# Mutating a minibinder against a HotDog ACOT-type protein

A phenylalanine on a helix near the C-terminus marks the binding site of this target, a HotDog ACOT-type domain-containing protein from Chloroflexota. The site also takes in a second helix and a β-strand whose backbone pairs with a strand of the 69-residue minibinder.

Target sequence: MNPFDRIFNRYRNFPDVDVSQGRSIAYSRSTTRRMMELIDANGHGNVHGGVIMRMVDEAAAIVAIKHSQSPTVVTARVERFDFLAPAFIGDVVSVNCTMHYVGRSSMEVGVEVTAEDLINREIRKIASSYVIYVALDENRKPRPVPPLLAENEEEAKIIEYARQRRLRRQKIDEEFKQLQETNDAQ

Starting binder: RVYRAHLFFRGLDYSFEIYADRDRVRVHLSDGRRKDVRARFRGNIAYFRVDRTNFAAELDGDRVFFYVS

Folding the sequences together gives this model.
């Protein structure tokens, strides 16, 4: 038995989760921080957008896994990714992730990315996004997740805004279907 | 006239050049592939497909907002 078989046996533990019990936004909130090094940057000293994007995907998945208690989640969508400013070598990049909405098996994680210049004590917002995950069971089928609970008015607004985003999403989905149909006909 | 953007989705880094005046998107993938695909515009939103992945790019001044599924 190779050592990777031993590691992956842990991913066979899909605990029973009582989906009648909700979980607060705070339950799964997570921040991932990393200092930007030379290898993270292009020849001009700007951190590659792909480094930031990969950090976002990994950090947001932590929130989805904590909320669902599913060791397996899949990235279903990325929405409204917005690069606001560059990050530089020496910056500490923080990826702040908060659950915004939960469906039956889907989870929408809100992401805010900041870069901190430790020497000048400046913090800049460099990106924001929403990443949508689906929790999977051991057979790679969608799995129910606990509902999301708001503990105050600010959190209730977060969830309501996310619900409104889901309603507006329908137009984009209709256009994606037309792209698939056009491809299949051509 | 050309909008440039980067995106990471399901293990691939995408680099896009969106040519709004020609309804085209040039795509560079991290696995070395290059593609030129047709985009469908609905107002300020470009819709296009790369392999099995759907993209929508909302062009707002000099900013681009991405939707990927």
């Amino acid at each position: 038995m190779n050592p990777f078989d031993r590691i992956f046996n842990r991913y066979r533990n899909f605990p029973d989760v009582d989906v009648s019990q909700g979980r607060s936004i705070a339950y799964s909130r997570s921040t991932t921080r990393r200092m930007m090094e030379l290898i993270d940057a292009n020849g001009h000293g700007n951190v590659h957008g792909g480094v930031i994007m990969r950090m976002v995907d990994e950090a947001a998945a932590i929130v989805a896994i904590k909320h669902s208690q599913s060791p397996t989640v899949v990235t279903a969508r990325v929405e409204r990714f917005d690069f606001l400013a560059p990050a530089f070598i020496g910056d500490v990049v923080s990826v702040n992730c908060t659950m915004h909405y939960v469906g039956r098996s889907s989870m929408e994680v809100g992401v805010e990315v900041t870069a901190e210049d430790l020497i000048n004590r400046e913090i800049r917002k460099i990106a924001s996004s929403y990443v949508i995950y689906v929790a999977l069971d051991e057979n790679r089928k969608p799995r129910p997740v606990p509902p999301l609970l708001a503990e105050n008015e600010e959190e209730a607004k977060i969830i309501e805004y996310a619900r409104q985003r889901r309603l507006r999403r329908q137009k984009i989905d209709e256009e994606f279907k037309q792209l698939q149909e056009t491809n299949d006909a051509q | 006239r050309v909008y440039r953007a980067h995106l990471f989705f399901r293990g691939l880094d995408y680099s896009f050049e969106i040519y709004a005046d020609r309804d085209r998107v040039r795509v560079h993938l991290s696995d070395g592939r290059r593609k030129d695909v047709r985009a469908r515009f609905r107002g300020n939103i470009a819709y296009f497909r790369v392999d099995r992945t759907n993209f929508a790019a909302e062009l707002d001044g000099d900013r681009v907002f991405f939707y990927v599924s």

Every structure and every effect on binding here is a computed prediction, with nothing measured. Each design is made from the running best, initially the starting binder, and compared with it.

## Phe8Pro/Tyr67Glu

Problem: How does predicted binding shift, if at all, with Phe8Pro/Tyr67Glu?

Solution: It shifts downward, and the starting binder stays. Binder Phe8, in the first strand, originally rests against target Met53, Arg54 and Asp57, while Tyr67, in the last strand, touches target Glu79, Arg80 and Ile172 and hydrogen-bonds to Arg80. The mutant cannot be placed reliably. Losing two rings and putting proline in a strand are plausible causes, but this design cannot separate them.

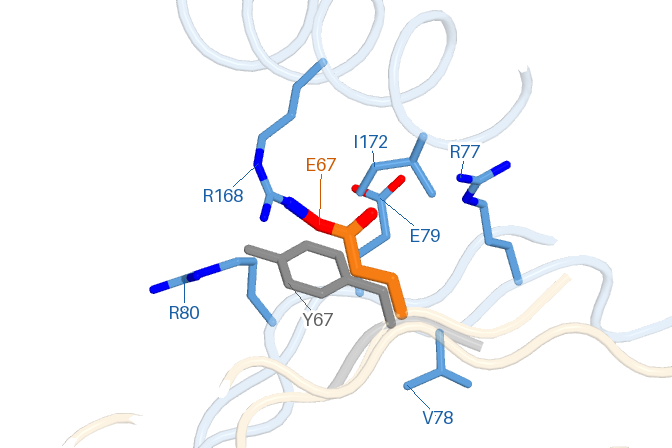
Tyr67Glu, with the old side chain gray, the new one orange, and target residues including Glu79, Arg80 and Ile172 blue. In every panel, a dashed line is a polar contact in that particular model; the discussion ignores those that don't recur across predictions.

## Phe55Met/Phe65Asn

Problem: Briefly, what do Phe55Met/Phe65Asn mean for predicted binding?

Solution: They improve it, giving a new running best. Binder position 55 only grazes target Phe176 before and after. In the last strand, Phe65 lies against target Arg80 and Asp82, whereas Asn65 meets Phe81. Elsewhere, binder His6 gains a backbone hydrogen bond to target Arg80 and binder Tyr67 bonds to target Arg168, although losses include binder Glu58's salt bridge to Arg80. The interface seems to resettle, and neither mutation can take sole credit.

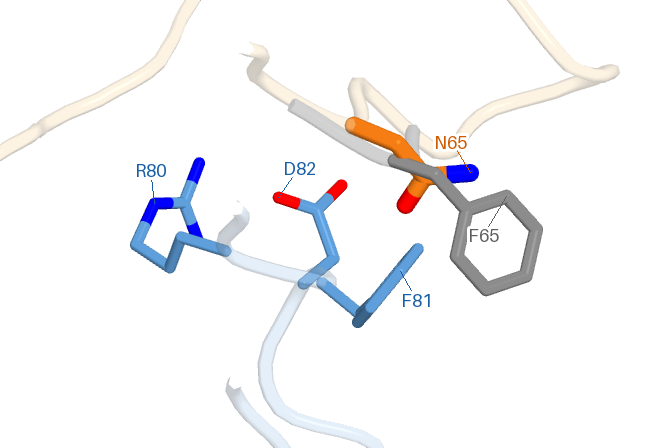
Phe65Asn beside target Arg80, Phe81 and Asp82.

## Asn65Asp/Val68Ile

Problem: Is the Asn65Asp/Val68Ile design predicted to be a stronger binder?

Solution: No, it is predicted to be weaker and is dropped. Binder Asp65 keeps the contact with target Phe81 and adds a hydrogen bond to the Asp82 backbone. Binder Ile68 keeps the backbone pairing with target Val78 and adds packing there. These gains do not explain the decline, though a new negative charge near Asp82 may be a cost.

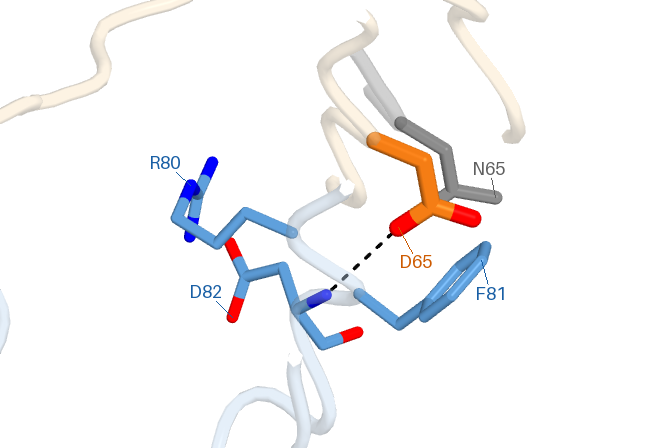
Asn65Asp with target Arg80, Phe81 and Asp82.

## Leu12Ile

Problem: Would you expect Leu12Ile to loosen the binder's hold?

Solution: Yes, the modelled hold loosens, so leucine stays. Neither side chain at this position in the binder's second strand makes lasting contact with the target, so the contacts offer no explanation.

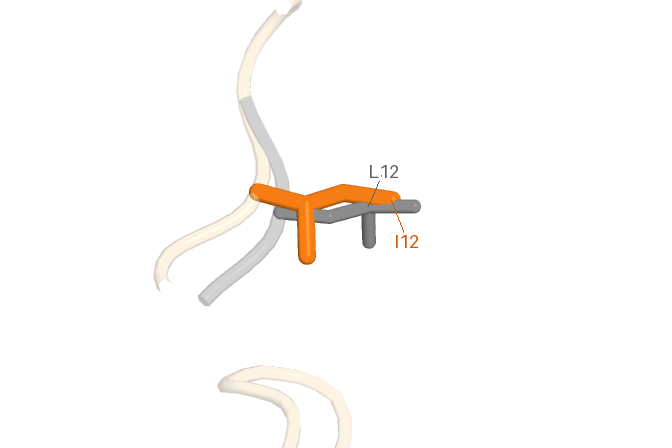
Leu12Ile, with no target residue near enough to draw.

## Tyr47His

Problem: What does Tyr47His do to the predicted interaction?

Solution: It is predicted to loosen it greatly and is rejected. Tyr47, in the binder's sixth strand, covers Ile172, Glu175, Phe176 and Leu179 on the target's C-terminal helix. With histidine, no dependable bound arrangement emerges. The smaller, more polar ring probably covers this largely hydrophobic patch poorly.

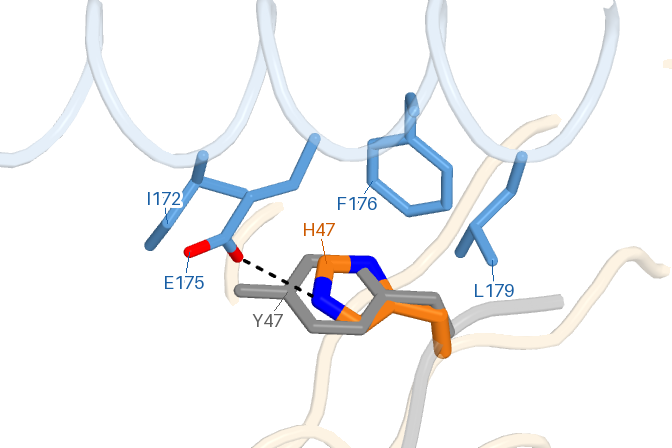
Tyr47His facing target Ile172, Glu175, Phe176 and Leu179.

## Arg42Leu/Tyr67Glu

Problem: Is Arg42Leu/Tyr67Glu expected to keep, gain or lose binding?

Solution: It is expected to lose a great deal, and the running best stands. Arg42, in the binder's fifth strand, forms a salt bridge with target Glu175, which leucine hardly reaches. Binder Glu67 trades tyrosine's contacts with target Glu79, Arg168 and Ile172 for salt bridges to Arg77 and Arg169, but sits near the target's acidic Glu79 and Asp173. Binder Glu58 also loses a bridge to target Arg168. The new charge pairs apparently cannot offset the combined losses and repulsion.

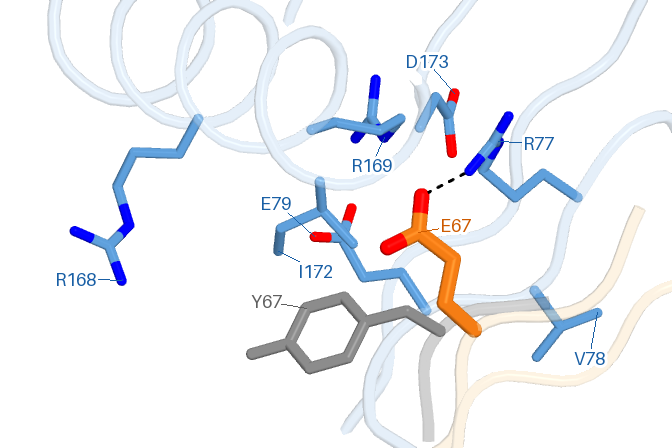
Tyr67Glu among target Arg77, Glu79, Arg168, Arg169, Ile172 and Asp173.

## Arg10Ser

Problem: Which way, if any, does Arg10Ser shift computed binding?

Solution: Computed binding shifts sharply downward, so arginine is retained. From a binder loop, Arg10 leans on target Thr75 and hydrogen-bonds to its backbone. The serine design has no trustworthy placement, perhaps because serine is too short to anchor this end of the target strand.

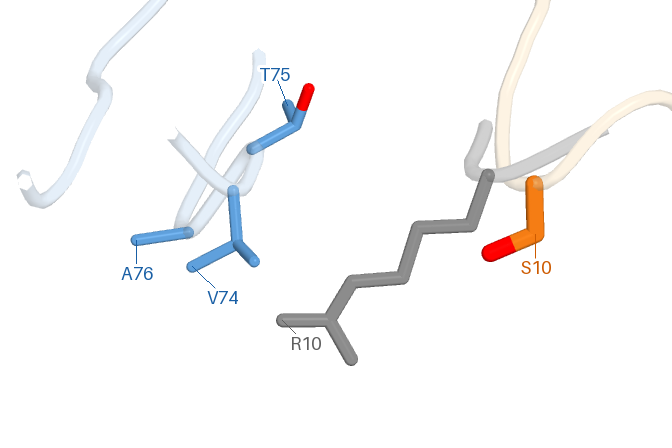
Arg10Ser near target Val74, Thr75 and Ala76.

## Ala5Leu/Arg42Met

Problem: In short, how should Ala5Leu/Arg42Met affect modelled binding?

Solution: The pair impairs it and is not kept. In the binder's first strand, Ala5 brushes target Arg80, while Leu5 has no consistent partner. Binder Met42 gives up the salt bridge to target Glu175 and only skims Leu179. That lost charge pair is a likely contributor, although the two mutations are not separated.

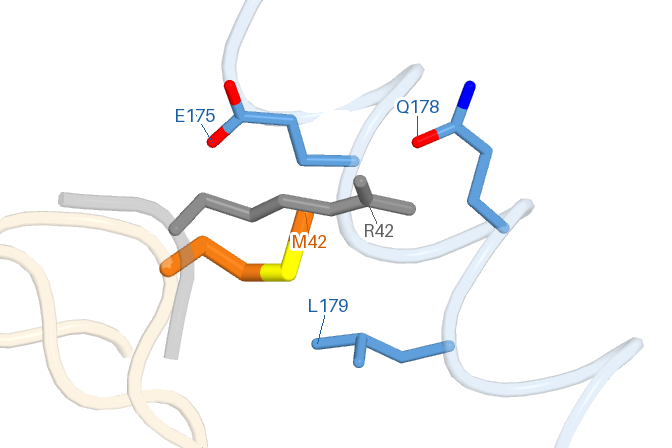
Arg42Met beside target Glu175, Gln178 and Leu179.

## Arg63Tyr

Problem: Does Arg63Tyr make a stronger binder in the prediction?

Solution: No, it makes a far weaker predicted binder and is discarded. Arg63, in the binder's last strand, lies against target Asp82, whereas tyrosine meets Phe81. A positive side chain may suit the surroundings of that aspartate better than a neutral ring does.

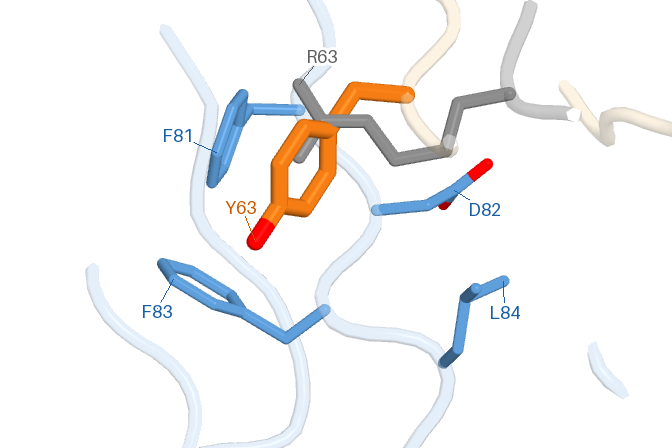
Arg63Tyr with target Phe81, Asp82, Phe83 and Leu84.

## Arg42Gln

Problem: Is Arg42Gln expected to loosen the hold on the target?

Solution: Yes, the predicted hold loosens greatly, and arginine remains. Binder Gln42 still hydrogen-bonds to target Glu175, but arginine's packing and salt bridge are gone. This single mutation suggests that a neutral hydrogen bond cannot stand in for a long, positively charged side chain here.

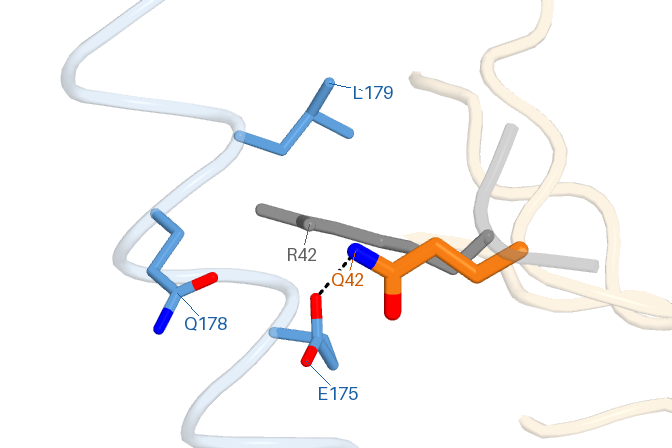
Arg42Gln near target Glu175, Gln178 and Leu179.

## Phe8Pro/Phe66Trp

Problem: What happens to the modelled interaction with Phe8Pro/Phe66Trp?

Solution: It loosens severely in the prediction, and neither mutation is kept. In the running best, binder Phe8 contacts target Met53 and Asp57, and binder Phe66 pairs backbones with target Arg80 and rests against it. The mutant's position on the target is uncertain. Both designs containing Pro8 share that fate, which casts suspicion on proline, a residue lacking the backbone NH that strands use to pair. Neither tests it alone.

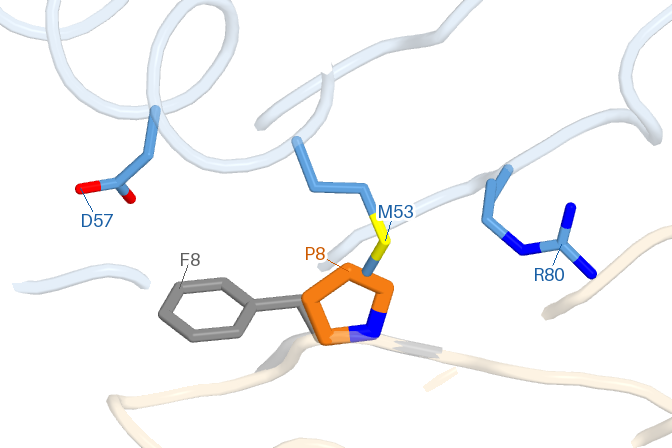
Phe8Pro laid onto the earlier design's pose, with target Met53, Asp57 and Arg80.

## Arg42Phe

Problem: Should we expect Arg42Phe to keep, gain or lose binding?

Solution: A large loss is expected, so the running best is unchanged. Phenylalanine cannot reproduce binder Arg42's salt bridge with target Glu175, and no convincing complex emerges. Every design that removes this arginine fares worse, consistent with a preference for positive charge.

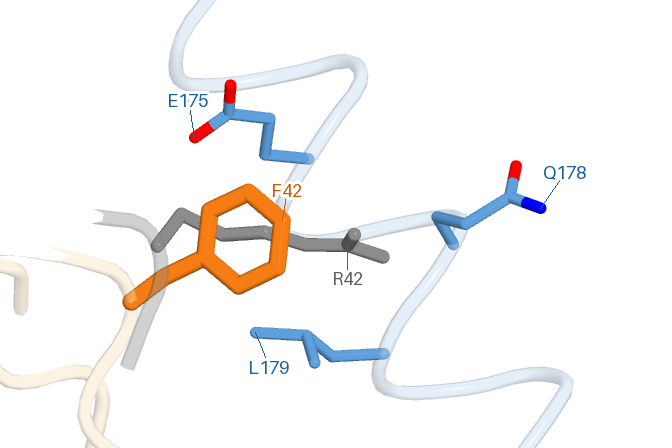
Arg42Phe facing target Glu175, Gln178 and Leu179.

## His6Glu

Problem: Does predicted binding shift with His6Glu?

Solution: It shifts upward, and this design becomes the running best. Glu6, in the binder's first strand, keeps histidine's backbone hydrogen bond to target Arg80 and adds bonds to the backbone of target Gly49 and Gly50. These glycines begin a helix, where free NH groups typically welcome a carboxylate, so helix capping is a likely explanation. Binder Asn65 also gains a bond to the backbone of target Asp82.

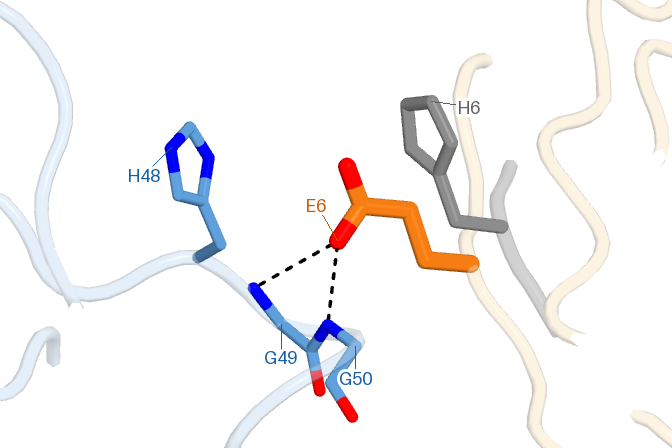
His6Glu beside target His48, Gly49 and Gly50.

## Val68Asp

Problem: Briefly, what is the computed effect of Val68Asp on binding?

Solution: It impairs computed binding heavily, so valine stays. Binder Val68 pairs backbones with target Val78, while the aspartate design cannot be positioned with confidence. Aspartate is a poor strand former and would put a charge beside a hydrophobic residue, and either could upset the pairing.

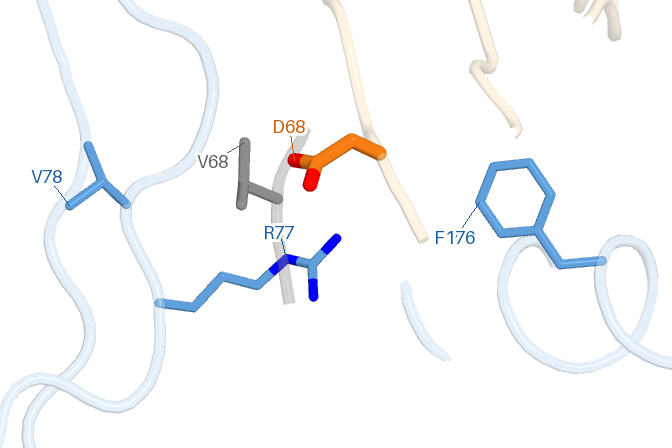
Val68Asp with target Arg77, Val78 and Phe176.

## Asn54Phe

Problem: Is Asn54Phe modelled as a stronger binder?

Solution: No, it is predicted to bind about as well and is not carried forward. Both side chains, in the binder's seventh strand, rest on target Phe176. Other contacts are exchanged: binder Tyr67 gains target Phe81, for example, while binder Leu7 loses target Arg80. The extra ring brings no evident net benefit.

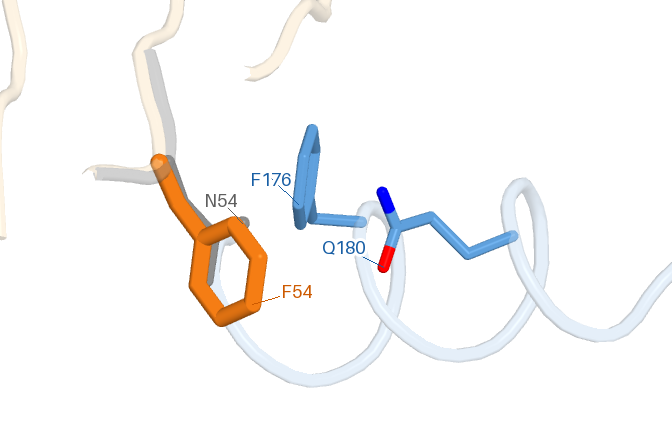
Asn54Phe near target Phe176 and Gln180.

## Phe16Leu

Problem: Would you expect a looser hold with Phe16Leu?

Solution: No, the predicted hold tightens, making this the running best. Neither residue, in the binder's second strand, keeps contact with the target. An effect on the binder's own packing is possible, but the contacts do not explain the gain.

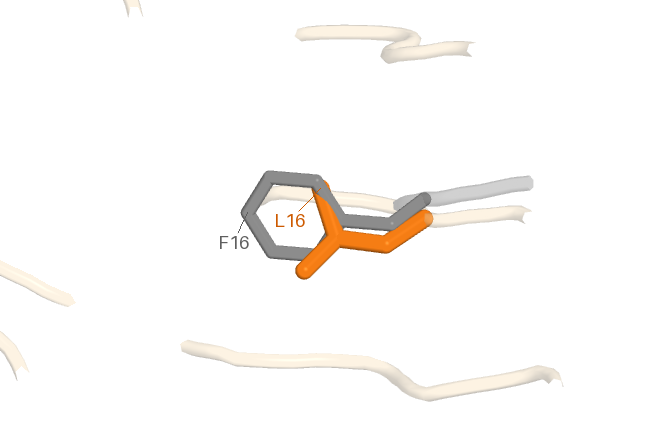
Phe16Leu, with no target residue close enough to show.

## Phe9Asp

Problem: Is Phe9Asp predicted to keep, gain or lose binding?

Solution: It is predicted to lose much of it and is set aside. Phe9, in the binder's first strand, spans target Thr75, Ala76, Arg77 and Val78. With aspartate, the binding arrangement is unresolved, probably because a small charged group cannot replace the ring's broad surface.

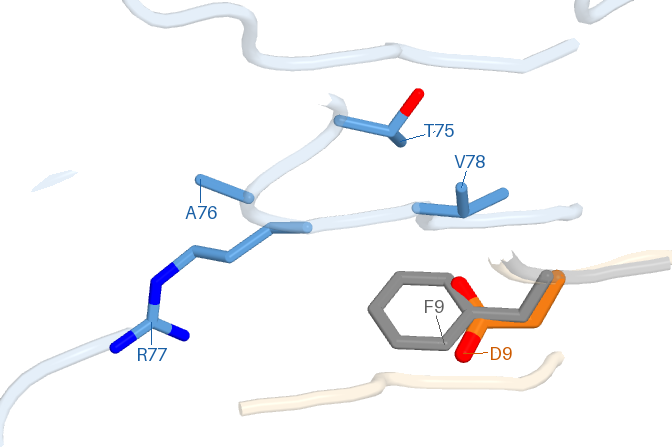
Phe9Asp laid onto the earlier design's pose, with target Thr75, Ala76, Arg77 and Val78.

## The resulting binder

The overall best design carries His6Glu/Phe16Leu/Phe55Met/Phe65Asn. It is predicted to bind far better than the starting binder, and its interface is modelled with confidence.

Final binder: RVYRAELFFRGLDYSLEIYADRDRVRVHLSDGRRKDVRARFRGNIAYFRVDRTNMAAELDGDRVNFYVS

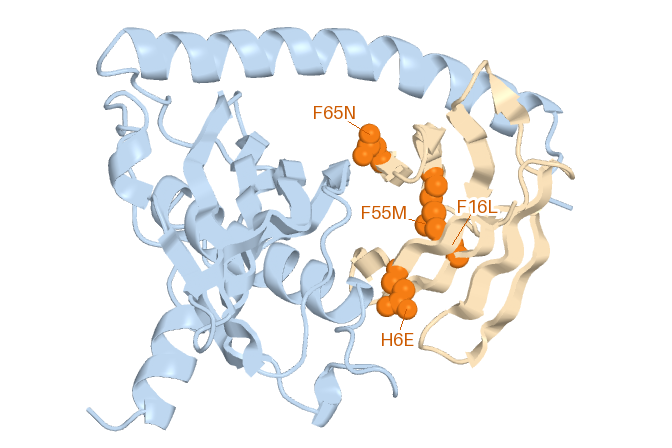
The whole final complex, with the target pale blue, the binder pale orange and the side chains that differ from the start as orange spheres.

## What this target wants from a binder

The predictions favor a binder strand that pairs with target Val78 and Arg80, here through Val68 and Phe66, with aromatic side chains around it. Single mutations support binder Phe9 along the target strand and binder Tyr47 on the helix bearing target Phe176. Binder Phe8 and Tyr67 also look worth keeping, though that evidence comes from paired mutations, as does the case for Met55 and Asn65.

Among polar groups, they favor binder Glu6 at the helix start formed by target Gly49 and Gly50, and arginines at binder positions 10, 42 and 63, facing the target's Thr75 backbone, Glu175 and the stretch from Asp82 to Leu84, respectively. Away from the interface, they prefer leucine at binder positions 12 and 16.

They disfavor aspartate at binder positions 9 and 68, a smaller ring at 47, and neutral replacements for those three arginines. Designs containing Pro8 or Glu67 also fare poorly. Added contacts alone, even salt bridges, do not ensure better predicted binding.